Fitting a nanobody to a DUF1491 family protein

How does a binder grip a surface that is both greasy and charged? On this DUF1491 family protein from Alphaproteobacteria, the site includes a strand rich in valine, flanked by acidic and basic side chains. Burying hydrocarbon is generally favorable, while stripping water from a charge has a cost.

The target: MSVKSHIWIAAYRKRCDLEALPCVVVRKGALDAGSIYICIRINDDQVWLMGPPAGPLLDDLGDRIFEPRFETAVPQGQIDDYLARQAGYDPDIWVLEVEDRDGKAFLR

The starting nanobody: QVQLVESGGGLVQAGGSLRLSCAASGFTGSIASMAWYRQAPGKEREWVAAIVVLTGRTKYADSVKGRFTISRDNAKNTVYLQMNSLKPEDTAVYYCYVDSDDDYWGQGTQVTVSA

Here is the predicted structure of the unmutated complex.
């Protein structure tokens, strides 16, 4: 059984806080099984959208895998449009935003 | 002692406008974001709009984009939802949500849009 979404998010936010990376819940999803999307914000024009993988949800160590939805960092507006469409298909998604100049936020 | 108090709901004819307010008090931690959700009878709660406090960025569900505006009073922990061009489909209980050291929800305010 994988870690419940809200528990993973709480741990991730704690890790961000310890490294002084602002991490905001923009959209609250389903506590147990809501898919998690994370915007890694370098600036308004360069944002990585990280989301669930096409394959297995967990790596060999039991950690969640996140994959970029775009091949590059893109402007925030493009990500907002994508997530609005995803929320139309799946209203249970979580959306987090993390400010990180390096564009990694422990996920890249 | 955290409290979120919504106000401004009511009955309005289609095409009309309402302005919702949510006054936040009793917070000891920083507020990261504020949002509005709504729930129509027999339906699941639906995200409507959010504002990120640090940056002031606003976000909207497709169903309300162009018609609703979320804003925040910088001097007070109060978030607003200006709802224009209201439709019967907007009929719901509207809930204020705050992301801080925990999740906080208001008690809700009823919005009814008649044909």
């Amino acid at each position: 059984m994988s870690v419940k979404s809200h528990i993973w998010i709480a741990a991730y936010r704690k890790r961000c806080d310890l490294e002084a990376l602002p991490c905001v819940v923009v959209r609250k999803g389903a506590l147990d099984a809501g898919s998690i999307y994370i915007c890694i914000r370098i600036n308004d024009d360069q944002v990585w959208l990280m989301g669930p993988p096409a394959g297995p949800l967990l790596d060999d160590l039991g950690d969640r895998i996140f994959e970029p939805r775009f091949e590059t960092a893109v402007p925030q507006g493009q990500i907002d449009d994508y997530l609005a469409r995803q929320a139309g298909y799946d209203p249970d998604i979580w959306v987090l935003e993390v400010e990180d100049r390096d564009g990694k936020a422990f996920l890249r | 002692q955290v409290q979120l108090v919504e106000s401004g709901g009511g009955l309005v004819q289609a095409g009309g406008s309402l302005r919702l307010s949510c006054a936040a008090s009793g917070f000891t931690g920083s507020i990261a974001s504020m949002a509005w959700y709504r729930q129509a009878p027999g339906k699941e709660r639906e995200w409507v709009a959010a504002i990120v406090v640090l940056t002031g960025r606003t976000k909207y569900a497709d169903s309300v984009k162009g018609r609703f505006t979320i804003s925040r009073d910088n001097a007070k922990n109060t978030v607003y939802l200006q709802m224009n061009s209201l439709k019967p489909e907007d009929t719901a209980v509207y809930y204020c949500y705050v992301d801080s050291d925990d999740d906080y929800w208001g008690q809700g305010t009823q919005v009814t849009v008649s044909a």

Residues are numbered sequentially along each chain, without an antibody numbering scheme. All structures and binding outcomes here come from computational prediction, not measurement. Each variant is built on, and compared with, the incumbent, the best design so far. Substitutions are always in the binder.

Q: Is the A32L variant, in CDR1, predicted to bind worse than the starting design?

A: No, better, and it becomes the incumbent. Both side chains rest against target V24, but leucine probably covers more of that nonpolar surface.

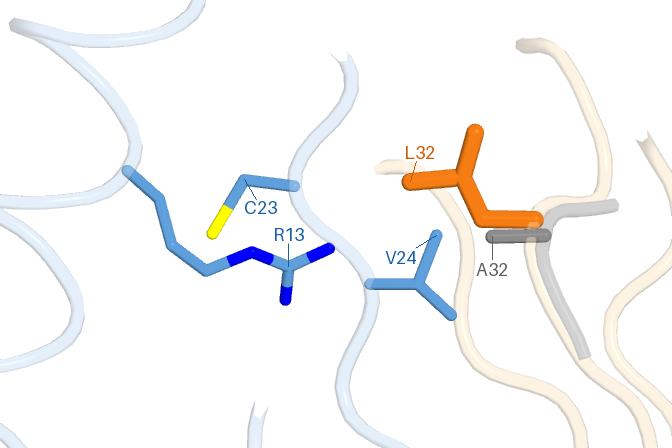
A32L near target R13, C23 and V24, with the old side chain gray, the new one orange and target residues blue. Throughout, dashed lines are the polar contacts of just the one model drawn; the text goes by what most predictions agree on, which may be fewer bonds.

Q: Does predicted binding get worse or better with L32F?

A: Much worse. Leucine contacts target V24, whereas phenylalanine yields no reliable model of the complex. A rigid ring may be too bulky here.

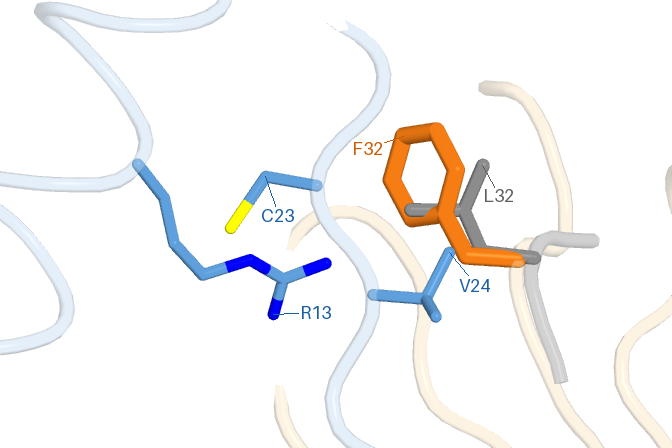
L32F near target R13, C23 and V24.

Q: Does D103Y, in CDR3, damage the modelled interface?

A: Yes, severely. Aspartate forms a salt bridge with target K28. Tyrosine lies against target V25, K28 and W94, but the broader contact apparently cannot replace the charge pair.

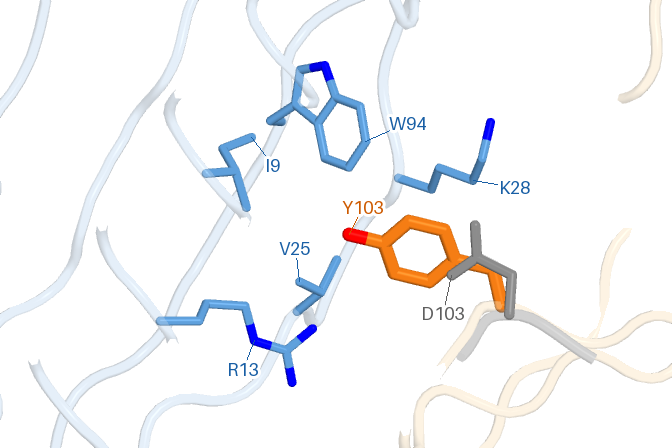
D103Y with target V25, K28 and W94.

Q: Is L54I/D103Y expected to bind worse than the incumbent?

A: Yes, far worse. In CDR2, isoleucine loses leucine's contact with target P22, and tyrosine again gives up the bridge to target K28. Since D103Y alone is so costly, we cannot judge L54I.

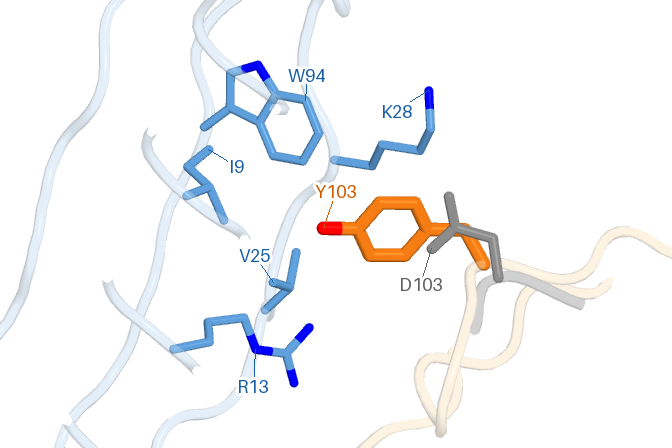
The D103Y substitution of this pair, with target V25, K28 and W94.

Q: Which way does predicted binding move with Y97W, in CDR3?

A: It improves greatly, and this variant takes over as incumbent. Tyrosine leans on target K28; tryptophan keeps that contact and reaches target V25. Its larger ring plausibly spans both the valine and the lysine's hydrocarbon stem.

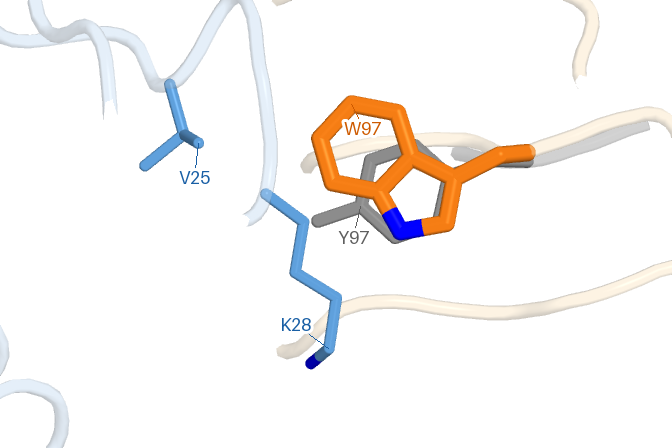
Y97W with target V25 and K28.

Q: Does L54G harm the computed interface?

A: No, binding likely holds about level, and the incumbent stays. Glycine has no side chain to meet target P22, which suggests that leucine's contact there contributes little.

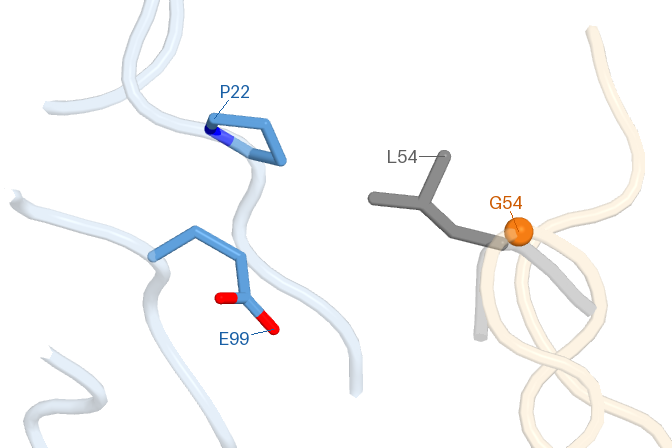
L54G near target P22 and E99.

Q: Is T55I, in CDR2, a weaker binder in the prediction?

A: Yes, much weaker. Threonine just grazes target E99, and isoleucine grazes target R41 and E99. Such faint contacts explain little, though hydrocarbon may suit these charged neighbors less than a hydroxyl does.

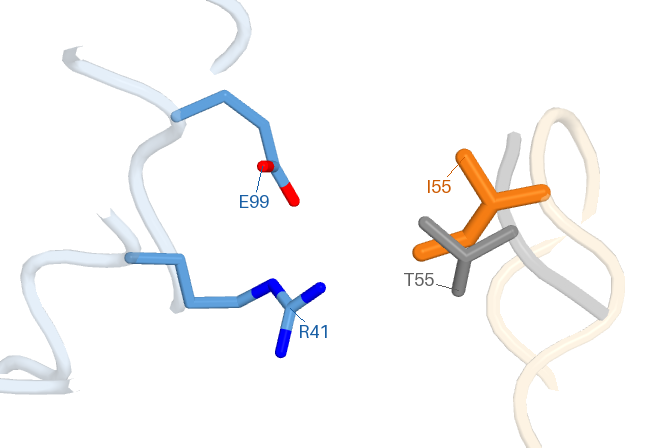
T55I near target R41 and E99.

Q: Should we expect worse or better binding from D99F, in CDR3?

A: Far worse. Aspartate pairs with target R13 and hydrogen-bonds to the backbone of target V25. Phenylalanine presses on target R13, V24 and V25, and binder W97 gains contact with target V26, yet both polar links vanish, the likely cause of the drop.

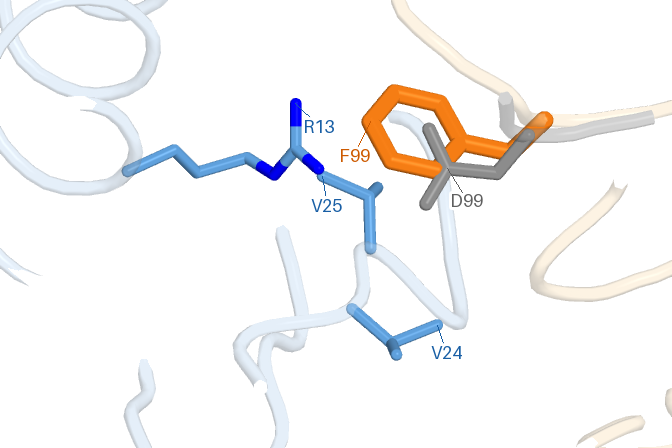
D99F with target R13, V24 and V25.

Q: Does R57Y, in CDR2, hurt predicted binding?

A: Yes, badly. Arginine, despite lying against the like-charged target R41, makes salt bridges to target E97 and E99. Tyrosine rests on target Q76 instead, and binder K59 adds packing against target E97. Neither seems to repay the lost bridges.

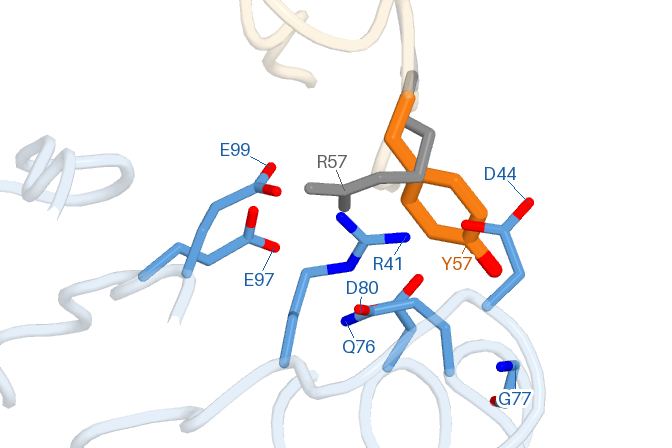
R57Y among target R41, Q76, E97 and E99.

Q: Is S33I, in CDR1, computed to bind worse than the incumbent?

A: Yes, far worse, with no trustworthy binding arrangement. Serine hydrogen-bonds to the backbone of target V25. Isoleucine lacks the hydroxyl and adds bulk, and either might be responsible.

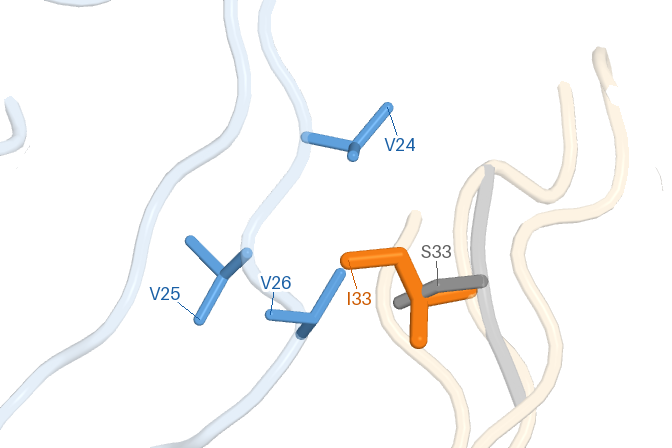
S33I, overlaid on the earlier design's pose, near target V24, V25 and V26.

Q: Does D103N weaken or strengthen predicted binding?

A: It weakens it sharply. Asparagine is nearly aspartate's size, but forms no salt bridge and only brushes target K28 and W94. Together with the tyrosine result, this points to the charge as what matters.

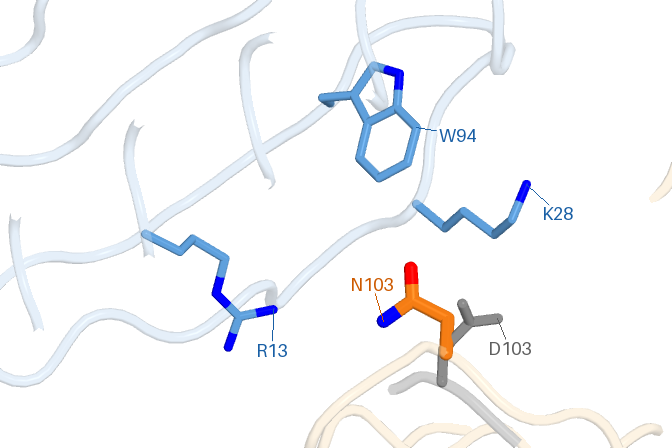
D103N near target K28 and W94.

Q: Does L32M damage the modelled interface?

A: No, binding is likely comparable, so leucine stays. Methionine also sits against target V24, and its flexible chain may fit where phenylalanine's ring apparently cannot.

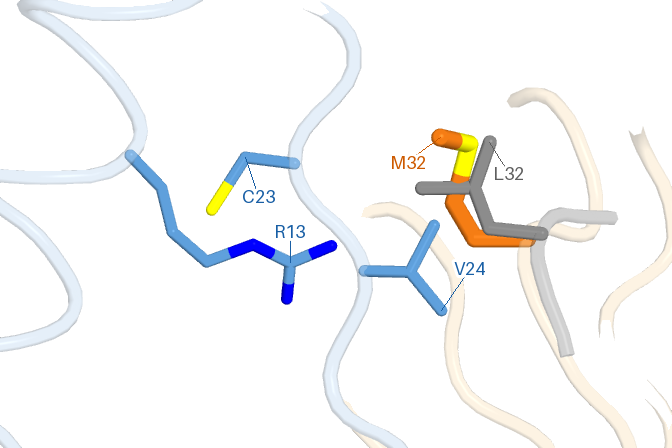
L32M near target R13, C23 and V24.

Q: Is L32A/S100A predicted to bind less well?

A: Yes. Position 32 still meets target V24, and CDR3 position 100 only skims target R13, before and after. Undoing the earlier leucine gain could account for the loss, but S100A is not tested alone.

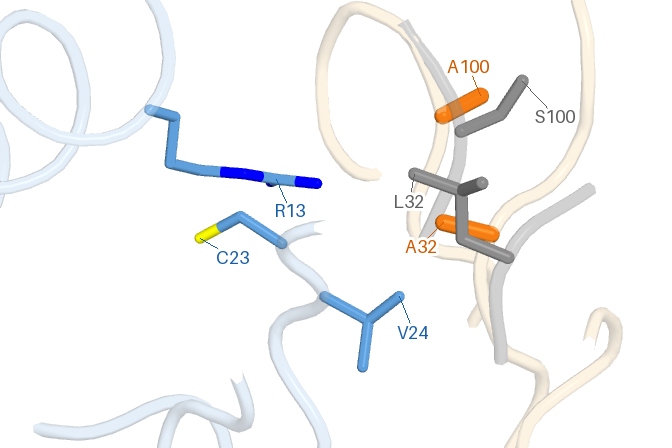
L32A/S100A with target R13, C23 and V24.

Q: For V52Q/R57H, both in CDR2, is the forecast worse or better binding?

A: Much worse, and no dependable complex emerges. Valine lightly touches target V24, V26 and E97, while arginine bridges target E97 and E99. Glutamine brings polarity toward the valines, and histidine is short and mostly neutral; we cannot divide the blame.

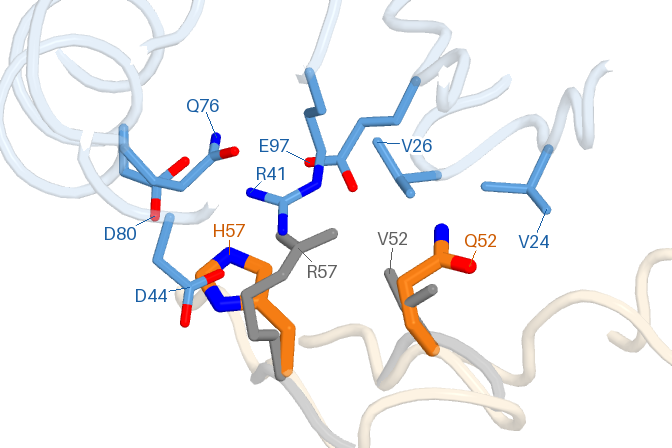
V52Q/R57H, overlaid on the earlier design's pose, near target V24, V26, R41 and E97.

Q: Does predicted binding suffer with D99P/D103A?

A: Yes, heavily, and the binder's placement becomes uncertain. The pair removes the acids that engage target R13 and K28, and proline may also distort CDR3. Their separate effects are unknown.

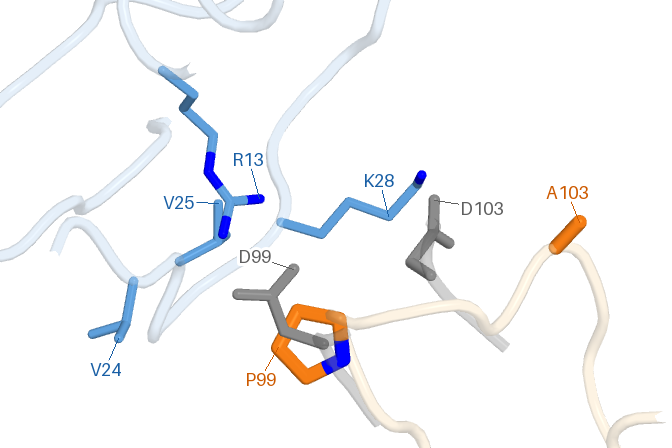
D99P/D103A, overlaid on the earlier design's pose, near target R13, V25 and K28.

Q: Is V52L expected to bind worse than the incumbent?

A: Yes, worse. Leucine turns valine's glancing touches into firm contact with target V24 and V26, so the contacts do not explain the decline. Perhaps branching next to the backbone suits this position better.

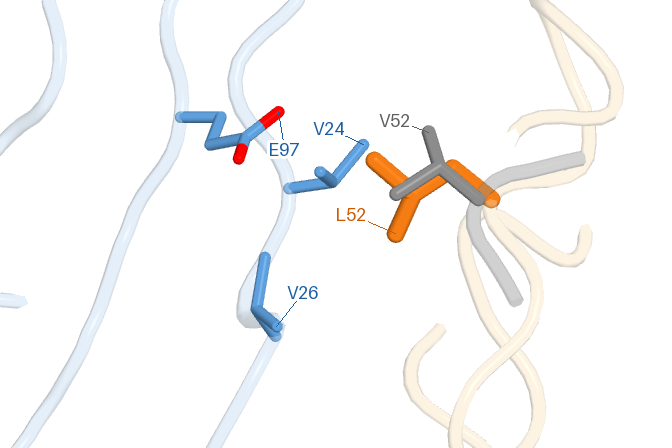
V52L with target V24, V26 and E97.

Q: Does modelled binding get worse or better with S33T/V52I?

A: Better, making this the new incumbent. Threonine keeps serine's hydrogen bond to the backbone of target V25 and adds packing against that residue. Isoleucine, branched like valine, settles onto target V26. Both plausibly add nonpolar contact, but the credit belongs to the pair.

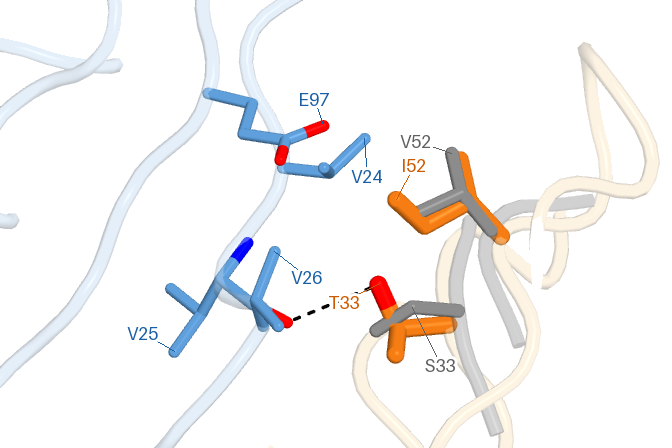
S33T/V52I with target V24, V25, V26 and E97.

Q: Does D99E damage the predicted interface?

A: Yes, binding likely suffers. Glutamate keeps the salt bridge to target R13 and the packing on target V25, but loses the backbone hydrogen bond, and binder L32 loses contact with target V24. Aspartate's length seems to matter along with its charge.

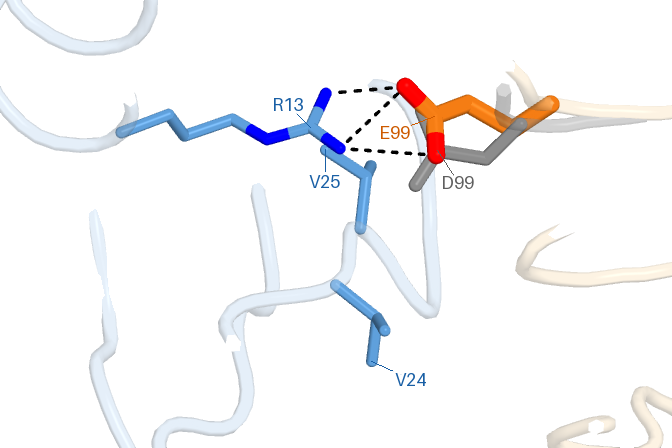
D99E with target R13, V24 and V25.

The best design overall carries A32L/S33T/V52I/Y97W. It is predicted to bind far better than the start, with a confidently modelled interface.

Its sequence: QVQLVESGGGLVQAGGSLRLSCAASGFTGSILTMAWYRQAPGKEREWVAAIIVLTGRTKYADSVKGRFTISRDNAKNTVYLQMNSLKPEDTAVYYCWVDSDDDYWGQGTQVTVSA

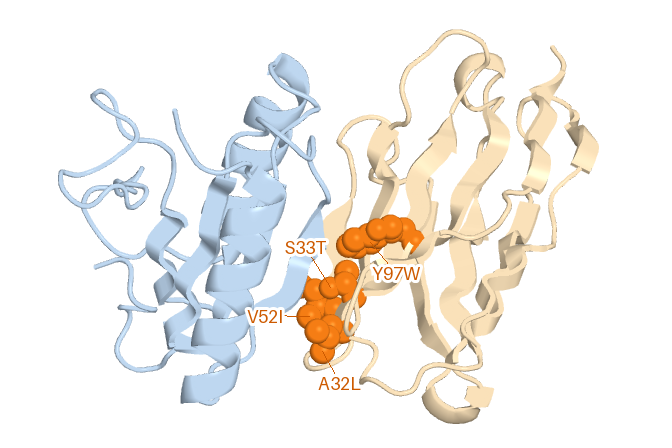
The final complex, with the target pale blue, the binder pale orange and side chains that differ from the start as orange spheres.

So what does this target want? Along its V24 to V26 strand, the predictions favor nonpolar side chains of fitting size and shape: leucine or methionine at binder position 32, tryptophan at 97, and threonine at 33 together with isoleucine at 52. Hydrogen bonds to the target's backbone, from binder T33, Y37, W47 and D99, accompany that packing.

Around the strand, they favor complementary charges: binder D99 for target R13, binder D103 for target K28, and binder R57 for target E97 and E99. Binder K59 and K65 also form salt bridges, though their importance is untested, while the side chain at 54 appears dispensable.

The predictions argue against phenylalanine at binder position 32, isoleucine at 33 or 55, leucine at 52 and a longer acid at 99. Above all, they disfavor trading a salt bridge for an aromatic ring, even one that touches more of the target.